A minibinder against thiamine diphosphokinase from Eubacteriales

A methionine in an aspartate-rich loop marks this site on thiamine diphosphokinase from Eubacteriales. Around it lie strands bearing tyrosines and helices that mix leucines with charged residues. All structures here, and every rise or fall in binding, come from computation and have not been checked by experiment.

Target sequence: MSGLKVLIVTGGEISLPFIKEYLTGRDFDKIIAVDKGLEAVQALSLKPDYIIGDFDSVSKEVISYYKTLEGVQVVEYDPMKDATDTELAILAAMELEPEEIVILGATGTRADHMMSNVSLLYLPLRENIRTSLVDKHNKIYIINRDTVIYRNKLHGPYVSLLPFTEIVEGVTLKGFLYPLEDKTLTMGSSLCISNEVTEEKAEILIGAGILLVIEARD

Starting binder, 90 residues: GFEEFREKIEYLSKNGFSESFLFKLAIRYARREKDRISDEEVVELLREVFRNNLGVFLVMKAYLRRLVERGRSREEIFEKLEEFFRKILR

A model of the two together, with the target as the first chain:
Amino acid sequence: MSGLKVLIVTGGEISLPFIKEYLTGRDFDKIIAVDKGLEAVQALSLKPDYIIGDFDSVSKEVISYYKTLEGVQVVEYDPMKDATDTELAILAAMELEPEEIVILGATGTRADHMMSNVSLLYLPLRENIRTSLVDKHNKIYIINRDTVIYRNKLHGPYVSLLPFTEIVEGVTLKGFLYPLEDKTLTMGSSLCISNEVTEEKAEILIGAGILLVIEARD
Amino acid sequence: GFEEFREKIEYLSKNGFSESFLFKLAIRYARREKDRISDEEVVELLREVFRNNLGVFLVMKAYLRRLVERGRSREEIFEKLEEFFRKILR
């Protein structure tokens, strides 16, 4: 049996038709709904295991309903400043020791929320937990070690690599339209934007540092 | 020591004492032992306090982890844990 998979649905922008299609054929062992993300979970008829947040933008009727369901644990609290609700949800998911975390609703509309959520990918990375932010157009993750991607599993045709740390050393791309060999990437570089995988399997090798990887489509 | 206290919390929990009461006891103990208690031991106390509420335990542990990573002092950590617990609605 492969490792545990956790789905987090947080309160950013969500395309319900996309998410319904995305979840087809994908199984998650635990579902965490965060703030307004609960409305999407409800609309998709998913049963969350955990519901977390201050719920200042969610109807009290919806919250009350979920509080009556067996197997659903609601953690509701007054607003606070010390951590975002998505941050707490990511850390809580990590405590389940998953193999993978997928986060929906973490992008759009506000760029400050999106950039914060991208930054939070560092937390599970330190524990070697595969974690991605996913929306209709993007699959966003960070890597600090050699990684294989498969053309038939890509979220879209474009693969962009950006430095997540100031310097990323030993970057080698094999099986890409624009290959690289032992290249140093520095913050501010756009060298690796909109690459494409040309072989069944592509490799991203990293000597040191962290790369931000975005699998994208129009 | 710590194991005796942890067993005391477990005993009280199994005998129907409230999470609020047990949390206050756990934090009082942790403050008294602030120079000796480990982060892992604080987590174990939280697990016993919230043994029947895994969601609250997970969120409280996540918050503790964040405070530790930010380099907060032991006393500030305990104050923040108390504050956050008071914000959790039952």
């Amino acid at each position: 049996m492969s490792g545990l998979k956790v789905l987090i649905v947080t309160g950013g922008e969500i395309s319900l038709p996309f998410i319904k299609e995305y979840l087809t054929g994908r199984d998650f062992d635990k579902i965490i709904a965060v703030d307004k993300g609960l409305e999407a979970v409800q609309a998709l008829s998913l049963k969350p295991d955990y519901i977390i947040g201050d719920f200042d933008s969610v109807s009290k009727e919806v919250i009350s309903y979920y509080k009556t369901l067996e197997g659903v644990q609601v953690v509701e609290y007054d607003p606070m400043k010390d951590a975002t609700d998505t941050e707490l949800a990511i850390l809580a998911a990590m405590e389940l020791e998953p193999e993978e975390i997928v986060i929906l609703g973490a992008t759009g509309t506000r760029a400050d929320h999106m950039m914060s959520n991208v930054s939070l990918l560092y937390l599970p990375l330190r524990e070697n937990i595969r974690t991605s932010l996913v929306d209709k157009h993007n699959k966003i993750y960070i890597i600090n070690r050699d990684t294989v991607i498969y053309r038939n599993k890509l979220h879209g045709p474009y693969v962009s690599l950006l430095p997540f740390t100031e310097i990323v050393e030993g970057v080698t791309l094999k099986g890409f339209l624009y290959p690289l060999e032992d290249k140093t990437l520095t913050m501010g570089s756009s060298l690796c934007i909109s690459n494409e995988v040309t072989e069944e399997k592509a490799e991203i090798l990293i000597g040191a540092g962290i790369l931000l990887v975005i699998e994208a489509r129009d | 020591g710590f194991e005796e206290f942890r067993e005391k919390i477990e005993y009280l929990s199994k005998n129907g004492f409230s999470e609020s009461f047990l949390f206050k006891l756990a934090i009082r103990y942790a403050r008294r032992e602030k120079d000796r208690i480990s982060d892992e031991e604080v987590v174990e106390l939280l697990r016993e306090v919230f043994r029947n509420n895994l969601g609250v335990f997970l969120v409280m542990k996540a918050y503790l982890r964040r405070l530790v990573e930010r380099g907060r002092s032991r006393e500030e950590i305990f104050e923040k844990l108390e504050e956050f617990f008071r914000k959790i609605l039952r």

The binder meets the target with its fourth and fifth helices and its tail. Each round alters the current lead, initially the starting design, and is judged against it.

1. Binder leucine 54, in the fourth helix, is changed to asparagine. The leucine touches the target only through a backbone hydrogen bond to Gln73. Predicted binding is essentially unchanged, and the lead stands. Asn54 keeps that bond and adds one to target Tyr50, perhaps gaining little because water already satisfies such polar groups.

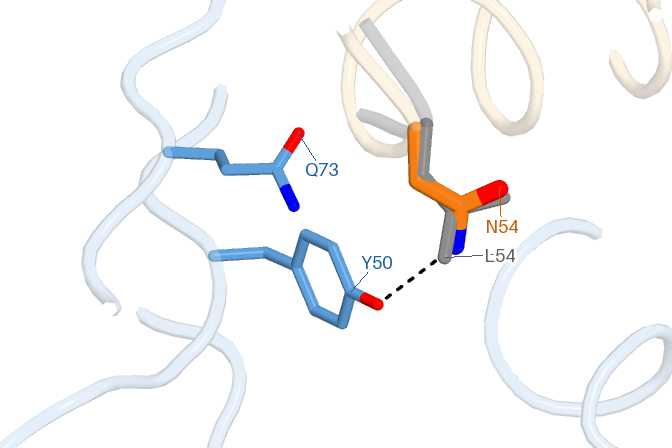
Leucine 54 to asparagine near target Tyr50 and Gln73, with the old side chain gray, the new one orange and target residues blue. Only one of the repeated predictions is pictured each time, with dashes for its possible hydrogen bonds; the text counts only contacts that most of the models share.

2. Binder valine 59, which rests against Ile52 and Val75 on the target's strands, becomes methionine. The predicted effect is strongly negative, and the change is dropped. No reliable model of the complex emerges, so I can only infer that the long side chain fits this hydrophobic patch poorly.

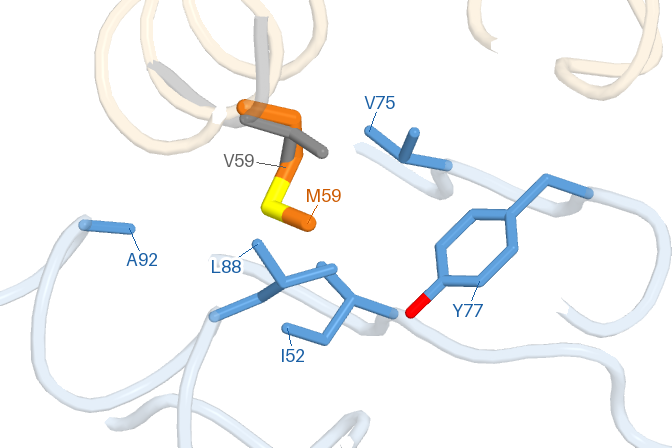
Valine 59 to methionine, with target Ile52, Val75, Tyr77, Leu88 and Ala92.

3. Two binder changes come together, leucine 54 to tyrosine and valine 59 to leucine. The old residues supply the backbone bond to target Gln73 and the packing against Ile52 and Val75. The pair is predicted to be tolerated, without displacing the lead. Tyr54 keeps the bond, and Leu59 keeps the packing while also reaching target Tyr77. Position 59 seems to accept a somewhat larger branched side chain, although leucine is not tested alone.

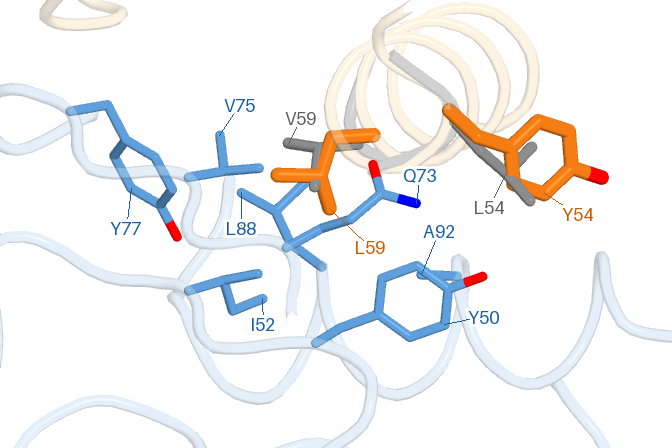
Leucine 54 to tyrosine and valine 59 to leucine, with target Tyr50, Ile52, Gln73, Val75 and Tyr77.

4. In the binder's first helix, leucine 12, which has no lasting contact with the target, becomes methionine. Predicted binding stays about level, so leucine remains. Methionine makes no steady contact either, and probably just substitutes one hydrophobic side chain for another away from the interface.

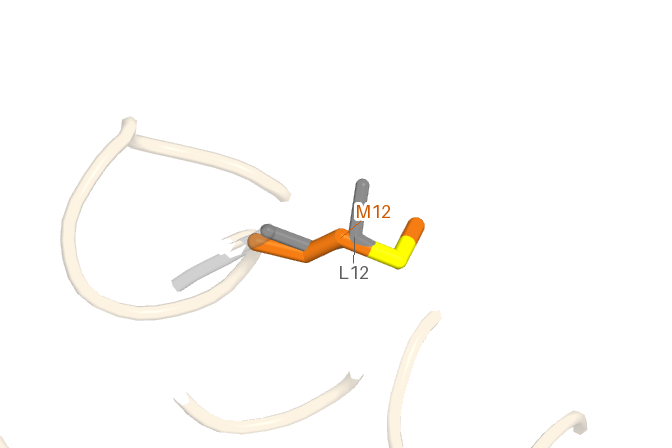
Leucine 12 to methionine, with no target residue close enough to draw.

5. Binder leucine 58 is changed to lysine. In the fourth helix, the leucine lies against target Tyr50 and Glu95. This is predicted to impair binding severely and is discarded. The binder's placement becomes uncertain. Although Glu95 offers an opposite charge, the likelier need here is a hydrophobic side chain, since burying a lysine means stripping away its water.

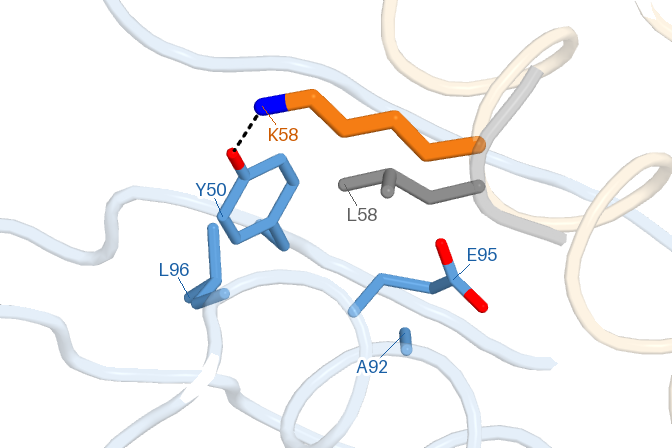
Leucine 58 to lysine, with target Tyr50, Ala92, Glu95 and Leu96.

6. Binder lysine 87, in the fifth helix, becomes tyrosine. The lysine leans on target Asp78 and Met80 and hydrogen-bonds to the backbones of Asp78 and Pro79. Predicted binding is reduced, and lysine stays. With no trustworthy complex to inspect, my inference is that a rigid ring follows this acidic loop less well than a flexible, positive side chain.

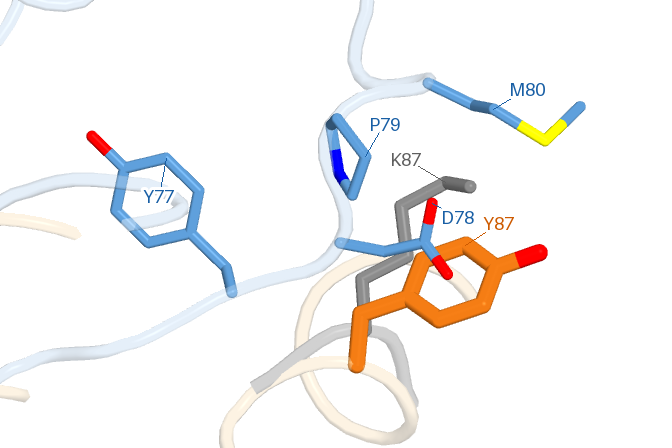
Lysine 87 to tyrosine, beside target Tyr77, Asp78, Pro79 and Met80.

7. Binder glycine 55, whose backbone hydrogen-bonds to target Gln73, is changed to asparagine. The change is predicted to be very damaging and is not kept. No dependable binding arrangement is found. Glycine probably lets the helix approach the target's strand closely, leaving no room for a side chain.

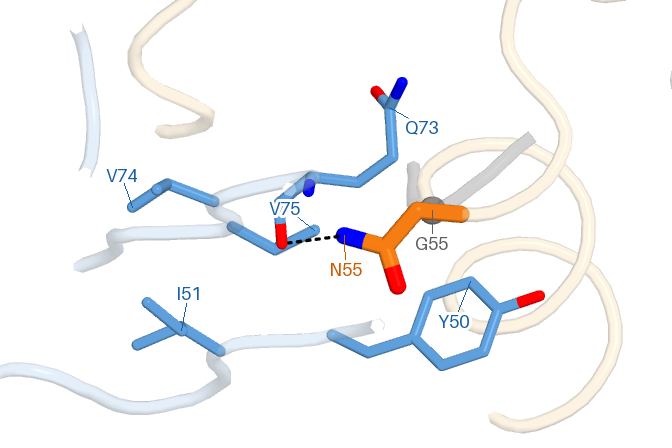
Glycine 55 to asparagine, with target Tyr50, Gln73, Val74 and Val75.

8. Binder leucine 54, with its backbone bond to target Gln73, now becomes threonine. The predicted effect is neutral, leaving the lead as it is. The bond survives, as it does with asparagine and tyrosine, suggesting that the main chain does the work at this position.

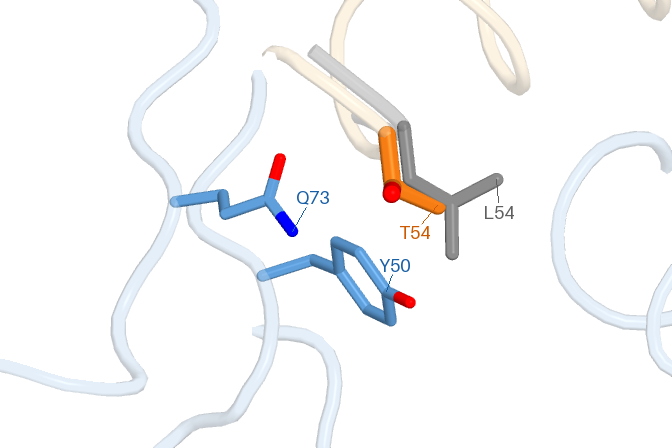
Threonine in place of leucine 54, near target Tyr50 and Gln73.

9. Binder phenylalanine 84 is changed to valine. From the fifth helix, its ring nestles against target Tyr77 and Met80. Predicted binding falls sharply, and the change is set aside. The complex cannot be modelled with confidence, but valine is presumably too short to fill the space the ring occupies.

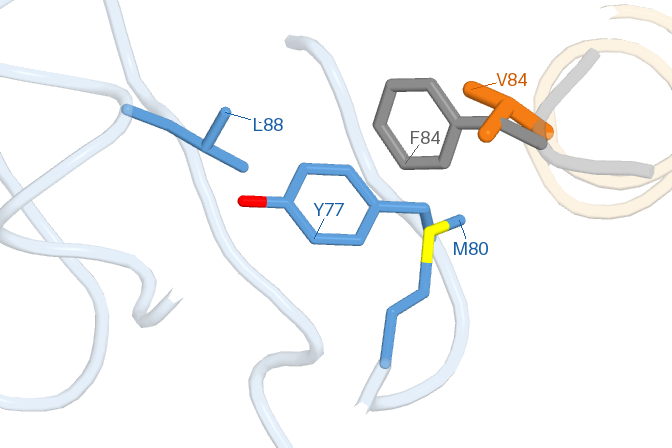
Phenylalanine 84 to valine, with target Tyr77, Met80 and Leu88.

10. This round changes binder glutamate 69 to tyrosine and leucine 89 to lysine. The glutamate, in the fourth helix, forms a salt bridge with target Arg126, while the leucine, in the tail, lies against target Glu76 and pairs backbones with it. Together they are predicted to improve binding, and this becomes the current lead. Tyr69 trades the salt bridge for a hydrogen bond to target Glu127. Lys89 retains the Glu76 contacts, touches Tyr77 and forms a salt bridge with Asp78, while binder Leu58 gains target Ala92 and Leu96. Both changes make the binder less negative against a largely acidic site, which may help, but their contributions cannot be separated.

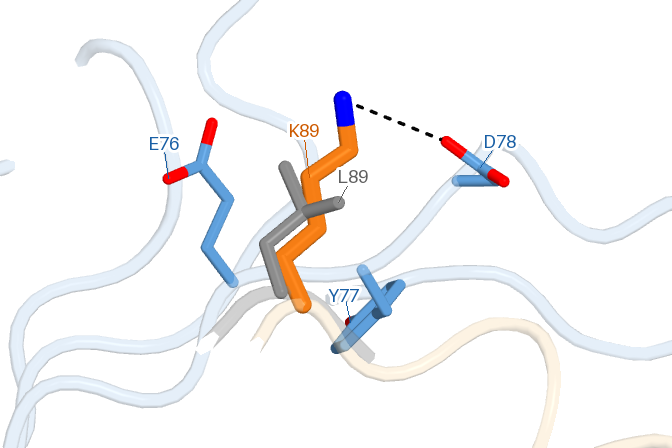
Leucine 89 to lysine, with target Glu76, Tyr77 and Asp78.

11. Binder arginine 66, in the fourth helix, becomes asparagine. In the current lead it forms salt bridges with target Asp82 and Glu87, hydrogen-bonds to the Asp82 backbone, and touches Asp82, Ala83 and Leu91. The change is predicted to be advantageous and is carried forward. Asn66 retains only the Leu91 contact, while binder Lys80 regains a salt bridge with target Asp82. The contacts alone hardly explain the gain; possibly the smaller residue relieves crowding beside the loop.

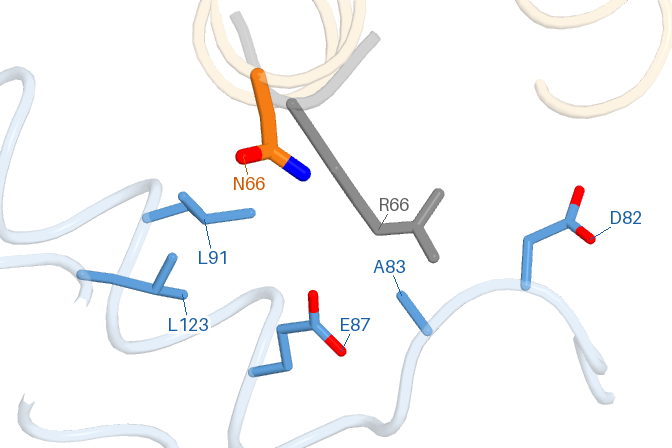
Arginine 66 to asparagine, with target Asp82, Ala83, Glu87, Leu91 and Leu123.

12. Binder lysine 34, a loop residue with no steady target contact, is changed to glycine. Predicted binding is much the same, and the lead keeps its lysine. Glycine also stays clear of the target, and the loop apparently tolerates the extra flexibility.

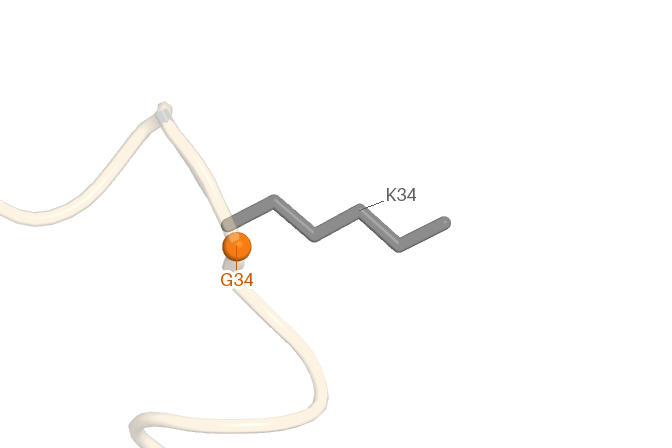
Lysine 34 to glycine, too far from the target for any of its residues to appear.

13. Binder asparagine 66, which touches target Leu91, becomes tyrosine. The predicted effect is negative, so asparagine stays. Tyr66 contacts target Asp82, Ala83, Glu87 and Leu91 and hydrogen-bonds to the Asp82 backbone, much as arginine did. However, binder Lys80 loses its salt bridge to Asp82, and binder Leu54 its bond to Gln73. Bulk here seems to buy local contacts at the expense of the fit elsewhere.

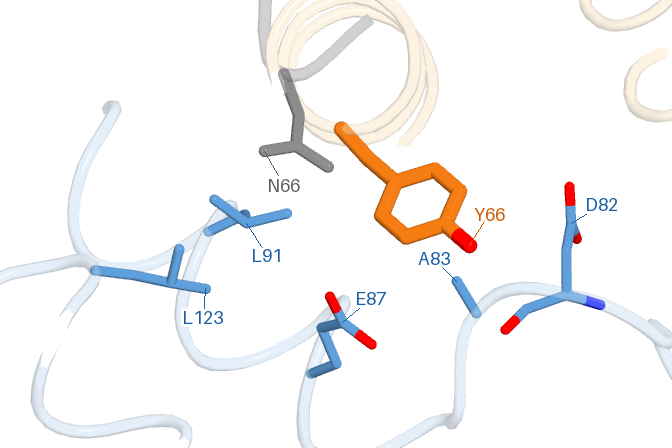
Asparagine 66 to tyrosine, with target Asp82, Ala83, Glu87, Leu91 and Leu123.

14. Binder alanine 62, whose methyl group meets target Leu91 from the fourth helix, is changed to glycine. Predicted binding is improved, giving a new lead. Gly62 only grazes target Leu91 and Glu95, but binder Val56, Tyr63 and Arg65 now settle against target Val75, Leu88 and Glu95, respectively. Tyr63 does lose a hydrogen bond to target Asp82. Glycine usually destabilizes a helix, so I suspect that a closer seating outweighs that cost.

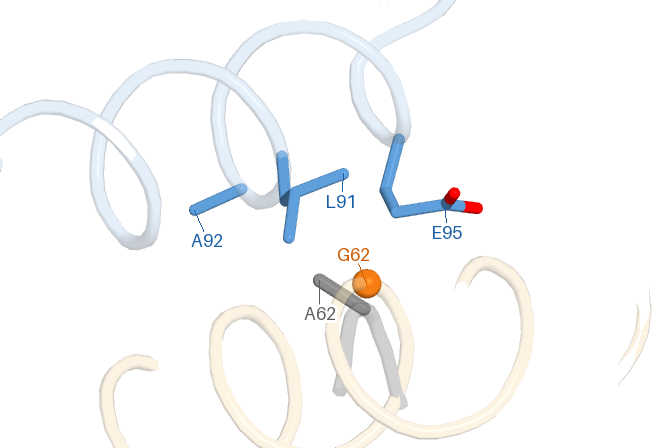
Alanine 62 to glycine, facing target Leu91, Ala92 and Glu95.

15. Binder glycine 55 to arginine is combined with phenylalanine 84 to glutamine. The glycine bonds through its backbone to target Gln73, and the phenylalanine contacts target Tyr77, Met80 and Leu88. The pair is predicted to impair binding greatly and is rejected. No credible complex results. Either change could be responsible, as both positions already fared badly when altered alone.

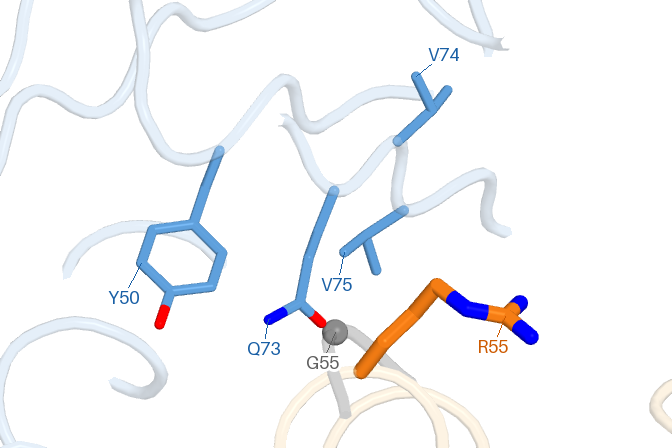
Glycine 55 to arginine, with target Tyr50, Gln73, Val74 and Val75.

The best design is that of round 14, carrying glutamate 69 to tyrosine, leucine 89 to lysine, arginine 66 to asparagine and alanine 62 to glycine. Its interface is modelled with confidence, and it is predicted to bind far better than the starting design.

Final binder: GFEEFREKIEYLSKNGFSESFLFKLAIRYARREKDRISDEEVVELLREVFRNNLGVFLVMKGYLRNLVYRGRSREEIFEKLEEFFRKIKR

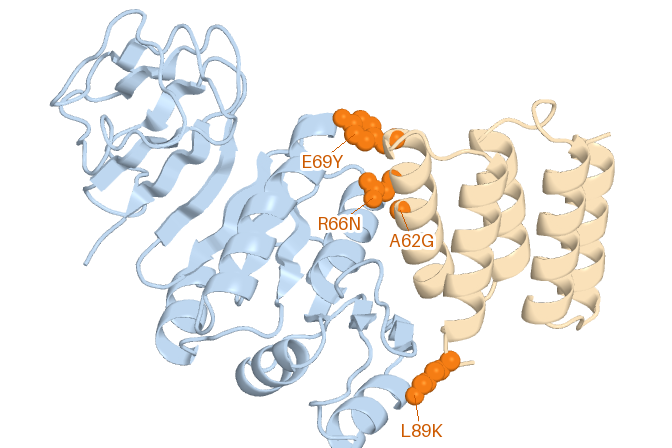
The final complex, with the target pale blue, the binder pale orange and side chains that differ from the start as orange spheres.

For this target, the predictions favor a hydrophobic center on the binder: Leu58 against target Tyr50, Ala92 and Leu96, a branched residue at 59 against Ile52 and Val75, and Phe84 against Tyr77, Met80 and Leu88. They favor small residues where the fourth helix comes close, with glycine at binder positions 55 and 62 and asparagine at 66. Position 54 is permissive.

Around the rim, the favored design sets positive side chains against acidic ones: binder Lys61 and Arg65 meet target Glu95, Arg70 meets Glu87, Lys80 meets Asp82, and Lys87 and Lys89 flank Asp78. Binder Tyr69 ends up against target Arg126, hydrogen-bonded to Tyr122, though it and Lys89 are supported only as a pair. The predictions argue against a side chain at binder position 55, lysine at 58, methionine at 59, bulk at 66, loss of the ring at 84 and tyrosine at 87.